Reading a Binding Surface: Substitutions in a Small Helical Binder

The most distinctive feature of this site is a phenylalanine, the second-to-last residue of the target chain, whose greasy ring sits beside a tyrosine on the same closing helix. Around this aromatic pair lie a proline, several isoleucines and another phenylalanine, and beyond them a rim of lysines and arginines. A binder must therefore offer both oily and acidic side chains, each in the right place. The target is a probable molybdenum cofactor guanylyltransferase from the Bacteroidota/Chlorobiota group, an enzyme type that attaches a nucleotide to the molybdenum cofactor. All structures and outcomes below are computed; none has been measured.

The target sequence is: MKNRTLYILCGGESRRMGQDKALLQIQGKSFLEHIIERTLPIFDSVTLLTGGRSLSTDIRQIPDAMPDVGPLGGILAALHDTQADSIALLPVDLPLISDESLHTLNAPIDKNLDARLAQSTDRIQPLCGIYHIRITGKLEQYLQSGNRAVMGFMEEINCGYFSVSEEEIRNINTPEEYRKFI
The starting binder, a 66-residue minibinder, is: QYTEEEIAFIRLKFAYFADELWEEFVDAGDEERAAELEAMFEESDELEDDEDVVQFNRDFLDKYYP

Backbone model:
Amino acid sequence: MKNRTLYILCGGESRRMGQDKALLQIQGKSFLEHIIERTLPIFDSVTLLTGGRSLSTDIRQIPDAMPDVGPLGGILAALHDTQADSIALLPVDLPLISDESLHTLNAPIDKNLDARLAQSTDRIQPLCGIYHIRITGKLEQYLQSGNRAVMGFMEEINCGYFSVSEEEIRNINTPEEYRKFI
Amino acid sequence: QYTEEEIAFIRLKFAYFADELWEEFVDAGDEERAAELEAMFEESDELEDDEDVVQFNRDFLDKYYP
């Protein structure tokens, strides 16, 4: 069996809706429903990293390992949860990720790498990738020392990459980035 | 010009940005602006033409992130 568990990083809560933002519906379908439909045919199972929130969904979910440390807290929770030698990670807000890239996330990691991350010509998407469980202690120590920066942690481990198009990892987090897109 | 998937992404990003702004206005006690955003959620959901969705989002950005 080549499939593994995919861990999906969910966004923050919507106080307006009283639910996670991933459950906001766009014309009758939630963003989470869309990404789950894309990923379940490829992976053995899917688990949501919800930061301690309880989402109204049948999909398995687990809380962050440490409160208020950002995405690395979710990664640490996944590393503690897995029964495999590695985890596959995907943010919920990458709806344009290709099936080819999803299959790559399901592939084994080179034994000499700590992580294998999505990379376009312009940037690295560290939250889309494969992480070996051997990094667990380093990540715990990094977070306990007060560090939170995802790329700062990636500099401390041996990373490889897989090629994706920019569209697949288009991660628009600021209004400036969004204005350039539209 | 935009694919169907890109338009869905645009609608999603509006929802995320507007929801974040709504929280800021509520935290600041600005009920009028929070209500404006609630109405914009309804307006956005009613748009069917891709060009209208894109223009709606440009207008949103110009209004709240000039």
């Amino acid at each position: 069996m080549k499939n593994r568990t995919l861990y999906i990083l969910c966004g923050g809560e919507s106080r307006r809706m009283g639910q996670d933002k991933a459950l906001l519906q766009i014309q009758g379908k939630s963003f989470l429903e869309h990404i789950i439909e894309r990923t379940l045919p490829i992976f053995d199972s899917v688990t949501l990293l919800t930061g301690g929130r309880s989402l109204s969904t049948d999909i398995r979910q687990i809380p962050d390992a440490m409160p208020d440390v950002g995405p690395l807290g979710g990664i640490l929770a996944a590393l503690h949860d897995t029964q495999a030698d590695s985890i596959a990670l995907l943010p919920v807000d990458l709806p344009l990720i290709s099936d080819e890239s999803l299959h790559t996330l399901n592939a084994p990691i080179d034994k000499n790498l700590d992580a294998r991350l999505a990379q376009s010509t312009d940037r690295i998407q560290p939250l889309c990738g494969i992480y070996h469980i051997r990094i667990t202690g380093k990540l715990e120590q990094y977070l306990q020392s007060g560090n939170r920066a995802v790329m700062g942690f990636m500099e401390e481990i041996n990373c490889g990459y897989f090629s994706v198009s920019e569209e697949e990892i288009r991660n628009i987090n600021t209004p400036e980035e969004y204005r350039k897109f539209i | 010009q935009y694919t169907e998937e890109e338009i869905a992404f645009i609608r999603l990003k509006f929802a995320y940005f507007a929801d974040e702004l709504w929280e800021e206005f509520v935290d600041a006690g600005d009920e009028e602006r929070a209500a404006e955003l609630e109405a914009m959620f309804e307006e956005s959901d009613e748009l069917e033409d891709d060009e209208d969705v894109v223009q709606f989002n440009r207008d949103f950005l110009d209004k709240y992130y000039p």

The phenylalanine is F181 of the target and its neighbor is Y178. In the starting model, helix 1 of the binder supplies most of the interface: F9, I10 and F17 cover the oily patch, while D19, E23 and D27 face the target's arginines. Helix 3 adds N57, R58, L61 and D62, with Y2 and Y65 contributing from loops. Each design below is compared with the parent, meaning the best design so far.

1. The first design carries D27L, near the end of helix 1. According to the prediction, this substitution makes the binder worse at holding the target. In the parent, D27 forms a salt bridge with the target's R15. L27 makes no steady contact, and the neighboring E23 also loses its hydrogen bonds to R15. A likely reason is charge: leucine cannot pair with an arginine. The starting design remains the parent.

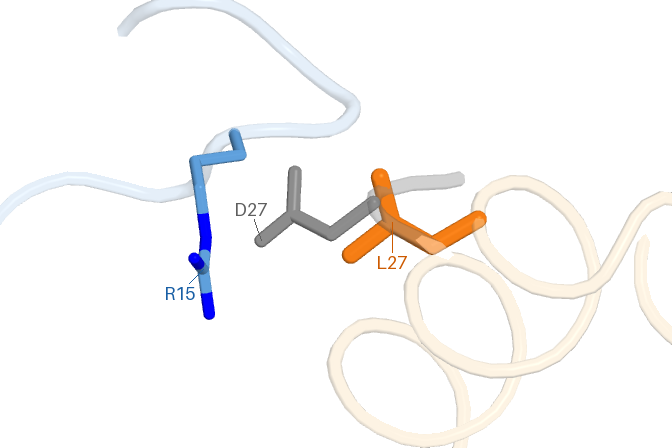
D27L on the binder, with the target's R15; the old side chain is gray, the new one orange and the target blue. The close-ups each come from a single predicted structure, whose polar contacts are dashed; the text counts only contacts that most of the models share.

2. The next design combines Y2L, E6D and E23Q. Its predicted affinity for the target decreases relative to the parent. Y2 gives up a side-chain hydrogen bond to the backbone of the target's I182, and L2 finds no steady contact in its place. D6 swaps packing against F181 for a salt bridge with R170. Q23 still hydrogen-bonds to R15 but, being neutral, cannot keep the salt bridge that E23 made. The design does not show which substitution matters most, and the parent stays.

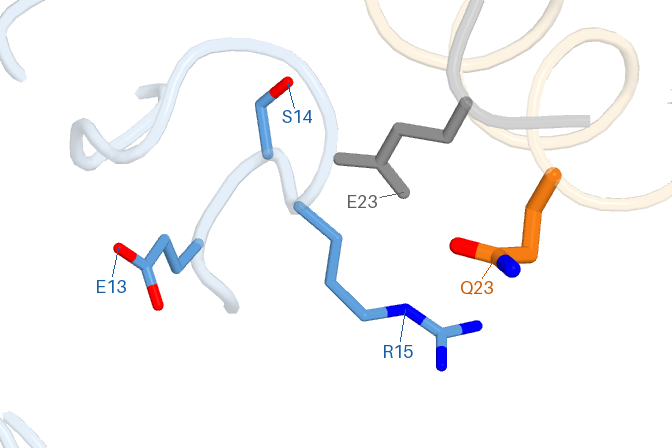
E23Q on the binder, with E13, S14 and R15 of the target.

3. Here the substitution is F17Y, in the middle of helix 1. On the prediction, it reads as a large loss for binding. In the parent, F17 sits among the target's I172, N173, T174, P175 and Y178. The model gives no reliable placement for the tyrosine version, so its contacts cannot be described. Since the two side chains differ only by a hydroxyl, that added polar group may be poorly tolerated here. The parent is unchanged.

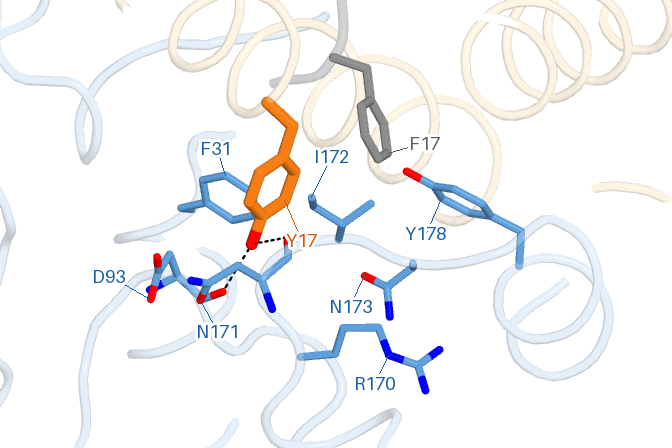
F17Y on the binder, with F31, D93, R170, N171, I172, N173 and Y178 of the target.

4. This design pairs F9L with E23I. Against the target, it is predicted to perform on par with the parent. L9 touches the same residues as F9 did: P95, I172 and F181. I23 keeps only packing against R15, losing the hydrogen bonds and salt bridge of E23, and the salt bridges of D19 and D27 disappear too. New contacts arise elsewhere, including I10 with Y178 and L12 with D93, and these may offset the losses. The pair is not carried forward.

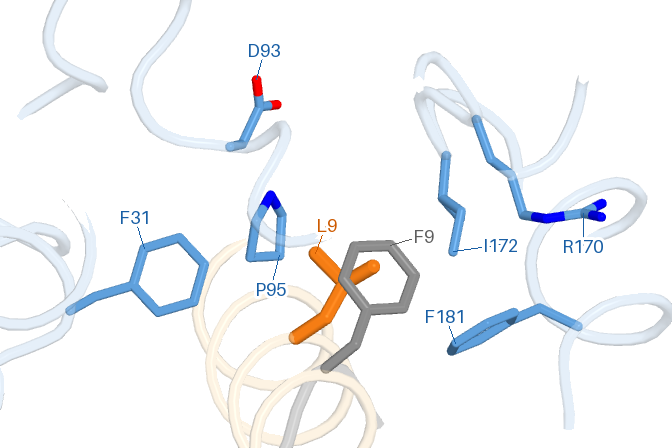
F9L on the binder, with F31, D93, P95, R170, I172 and F181 of the target.

5. The substitution is R58F, on helix 3. In the modelled comparison, this variant performs worse than the parent. R58 packs on the target's I182 and hydrogen-bonds to its backbone through the side chain. F58 retains the packing but has no polar group with which to replace that bond, which probably contributes to the loss. Nearby, E6 no longer packs on F181, nor L61 on I182. The parent stays in place.

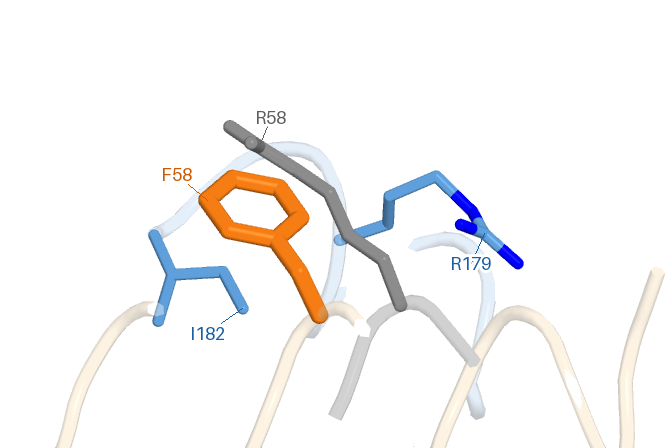
R58F on the binder, with R179 and I182 of the target.

6. The next substitution is Y65V, in the loop at the binder's C-terminal end. The short version: likely worse binding. Yet the listed contacts are the same before and after, with packing on the target's P175 and a hydrogen bond from the binder's own backbone to R179. Valine is smaller and lacks an aromatic ring, so it may cover the proline less fully, but the contacts alone do not settle the matter. The parent is kept.

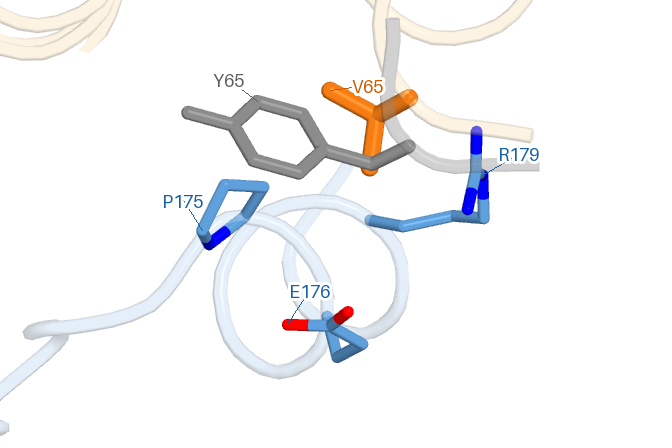
Y65V on the binder, with P175, E176 and R179 of the target.

7. This design carries L61W, on helix 3. According to the prediction, it makes the binder much worse at holding the target. In the parent, L61 nestles against P175, Y178, R179 and I182. No dependable model of the tryptophan version is available, so its actual contacts are unknown. Tryptophan is far larger than leucine, and lack of room is a plausible explanation. The parent remains the starting design.

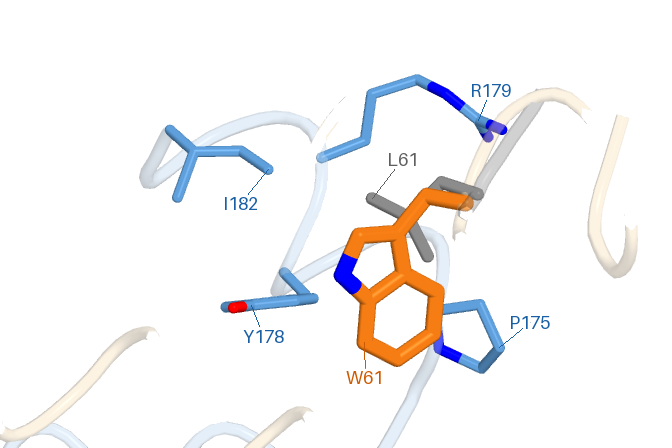
L61W on the binder, laid onto the earlier design's pose, with P175, Y178, R179 and I182 of the target.

8. The substitution is F9Y, on helix 1. Predicted affinity for the target increases relative to the parent. The tyrosine keeps the packing of F9 on P95, I172 and F181 and adds contact with F31. It remains aromatic, so it can still suit this oily surface, and the extra contact may account for the gain. The design carrying Y9 becomes the new parent.

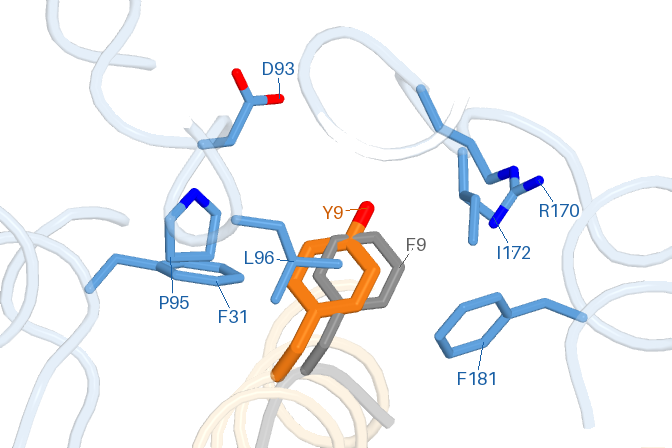
F9Y on the binder, with F31, D93, P95, L96, R170, I172 and F181 of the target.

9. Three substitutions arrive together: I10L, R11F and Y65F. On the prediction, the set is a large loss for binding. L10 still packs on F181 and I182, but the backbone hydrogen bond from this position to Y178 is gone. F11 gains contact with Q25 and F31 while giving up R11's hydrogen bond to Q27. F65 keeps the contacts of Y65. Elsewhere, Y16 loses a hydrogen bond to the backbone of K21, and the binder's E6 comes close to the target's E167, which has the same charge. The blame cannot be divided, and Y9 alone stays in the parent.

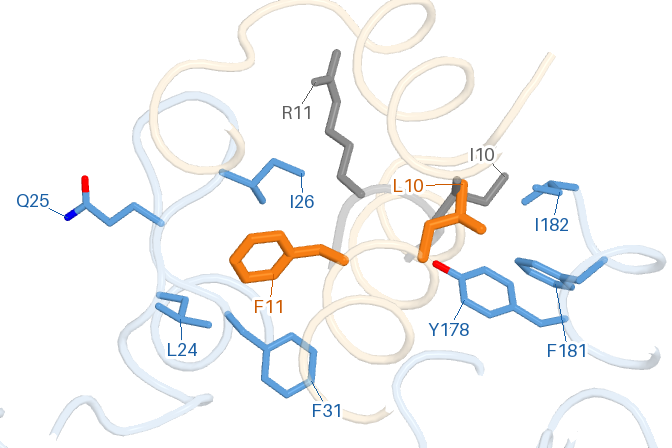
I10L and R11F on the binder, with L24, Q25, I26, F31, Y178, F181 and I182 of the target.

10. The next set is I10A, D19N and F41I. Against the target, this variant is predicted to perform far worse than the parent. A10 keeps the backbone hydrogen bond to Y178 but loses the packing on F181 and I182. N19, lacking a charge, drops the salt bridge with R16, and I41 no longer reaches that arginine. Y16 also loses hydrogen bonds to the backbones of K21 and A22. Shrinking the side chain at position 10 may well hurt, but the design does not isolate it. The parent is unchanged.

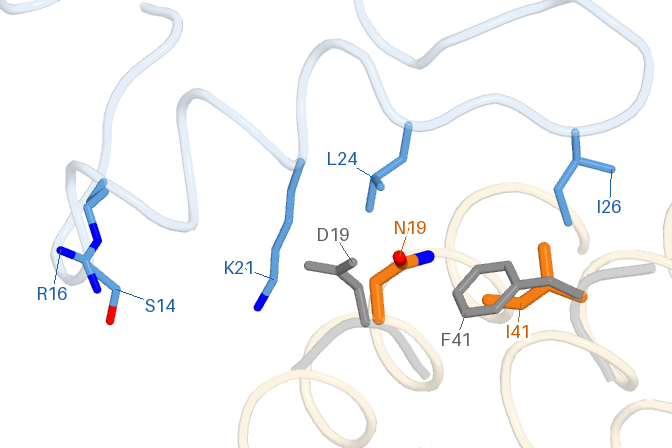
D19N and F41I on the binder, with S14, R16, K21, L24 and I26 of the target.

11. This design combines A8T, L12Y and K13L, all on helix 1. In the modelled comparison, it performs better than the parent. T8 makes a new contact with H34. Y12 stays against F31 and adds L24 and I26, though it leaves S30. L13 gives up K13's hydrogen bond to the backbone of I172 but packs on I172, Y178 and F181. The added oily surface plausibly helps, though credit cannot be assigned to any one substitution. All of them enter the new parent.

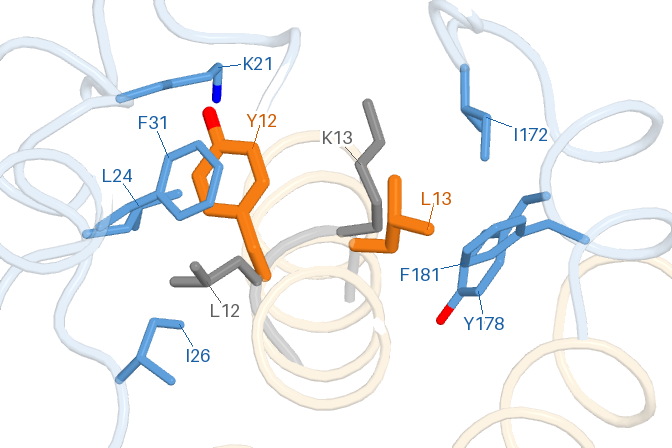
L12Y and K13L on the binder, with K21, L24, I26, F31, I172, Y178 and F181 of the target.

12. The substitutions are Y12L, which restores the original leucine, and D19S. The short version: likely worse binding. L12 loses contact with L24 and I26, returning to S30 and F31. S19 packs on M17 but, being uncharged, cannot form D19's salt bridges with R16 and K21. Either change could be responsible. The parent keeps Y12 and D19.

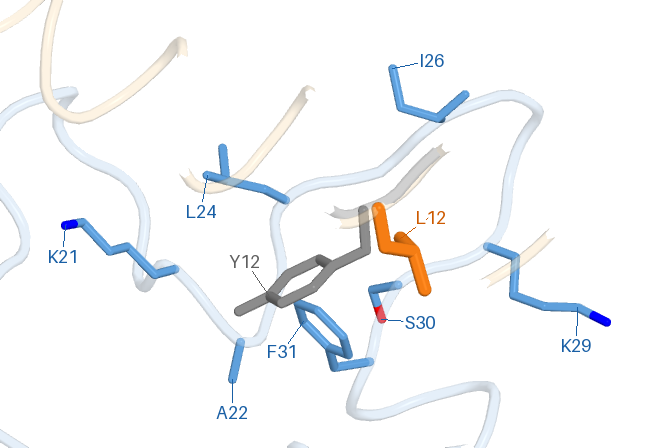
Y12L on the binder, with K21, A22, L24, I26, K29, S30 and F31 of the target.

13. This design joins E20D, on helix 1, with N57A, on helix 3. According to the prediction, the pair makes the binder better at holding the target. D20 retains the salt bridge with K21, as expected of another acid, though not the packing. A57 still packs on Y178 without N57's hydrogen bond. Gains appear elsewhere: E5 pairs with R38, and backbone hydrogen bonds run from I10 to Y178 and from Y16 to K21. The contacts do not say which substitution helps. Both join the new parent.

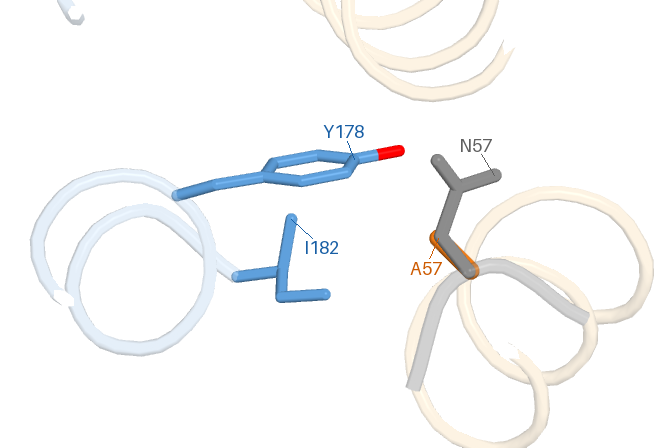
N57A on the binder, with Y178 and I182 of the target.

14. The next set is Y2F, Y16Q and S44N. Predicted affinity for the target decreases relative to the parent. F2 packs on I182 but, without a hydroxyl, loses the side-chain hydrogen bond to its backbone. Q16 has only faint contact with K21 and L24, where Y16 packed on K21 and bonded to it through its backbone. Neither S44 nor N44 makes a steady contact. The set leaves the cause open, and the parent stands.

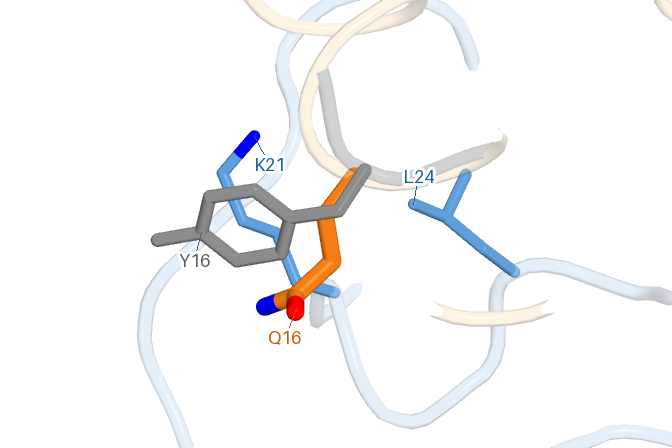
Y16Q, from the design with Y2F and S44N, with K21 and L24 of the target.

15. Here Y16Q is made alone. On the prediction, it is a large loss for binding. Again Q16 hardly meets K21, and the backbone hydrogen bond is missing. Y12 also loses contact with L24, and D19 its salt bridge with K21. Glutamine lacks the aromatic surface of tyrosine, a probable part of the cost. This result isolates the substitution and makes it a likely contributor to the previous design's loss. The parent is retained.

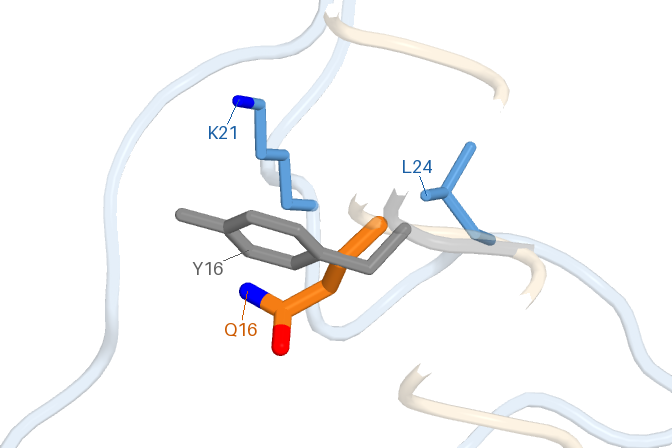
Y16Q as a single substitution on the binder, with K21 and L24 of the target.

The overall best is therefore the design that added E20D and N57A. It differs from the start by A8T, F9Y, L12Y, K13L, E20D and N57A, and is predicted to bind far better.

The final binder sequence is: QYTEEEITYIRYLFAYFADDLWEEFVDAGDEERAAELEAMFEESDELEDDEDVVQFARDFLDKYYP

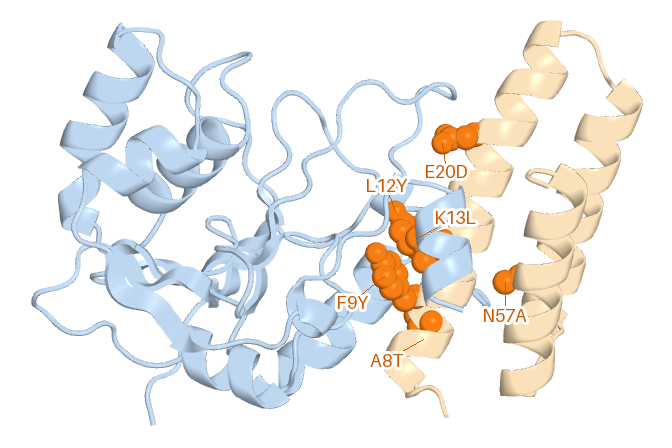
The whole final complex, with the target in pale blue, the binder in pale orange and the side chains that differ from the start as orange spheres.

What this target wants, as far as the predictions show, is a helix with an oily face and an acidic edge. The clearest evidence comes from single substitutions. Position 17 favors phenylalanine over tyrosine, position 61 leucine over tryptophan, and position 16 tyrosine over glutamine. Position 9 favors tyrosine over phenylalanine beside F181 and F31. R58 and Y65 are best kept, since phenylalanine and valine, respectively, are predicted to weaken binding there.

Other lessons are less certain because substitutions came together. Tyrosine at position 12 appears in a gain and its reversal in a loss, which fits a preference for aromatic surface near L24, I26 and F31. Isoleucine at position 10 looks worth keeping, as does tyrosine at position 2. Leucine at 13 and alanine at 57 are acceptable within improved designs, but their separate effects are unknown.

Near the target's basic rim, the predictions favor acids: D27 facing R15 has direct support, while D19 and D20 near K21 have only grouped support. Position 23 is less clear, since isoleucine there accompanied an unchanged result. The things to avoid are neutral replacements for D27, extra bulk at 61, an added hydroxyl at 17 and the loss of the ring at 16.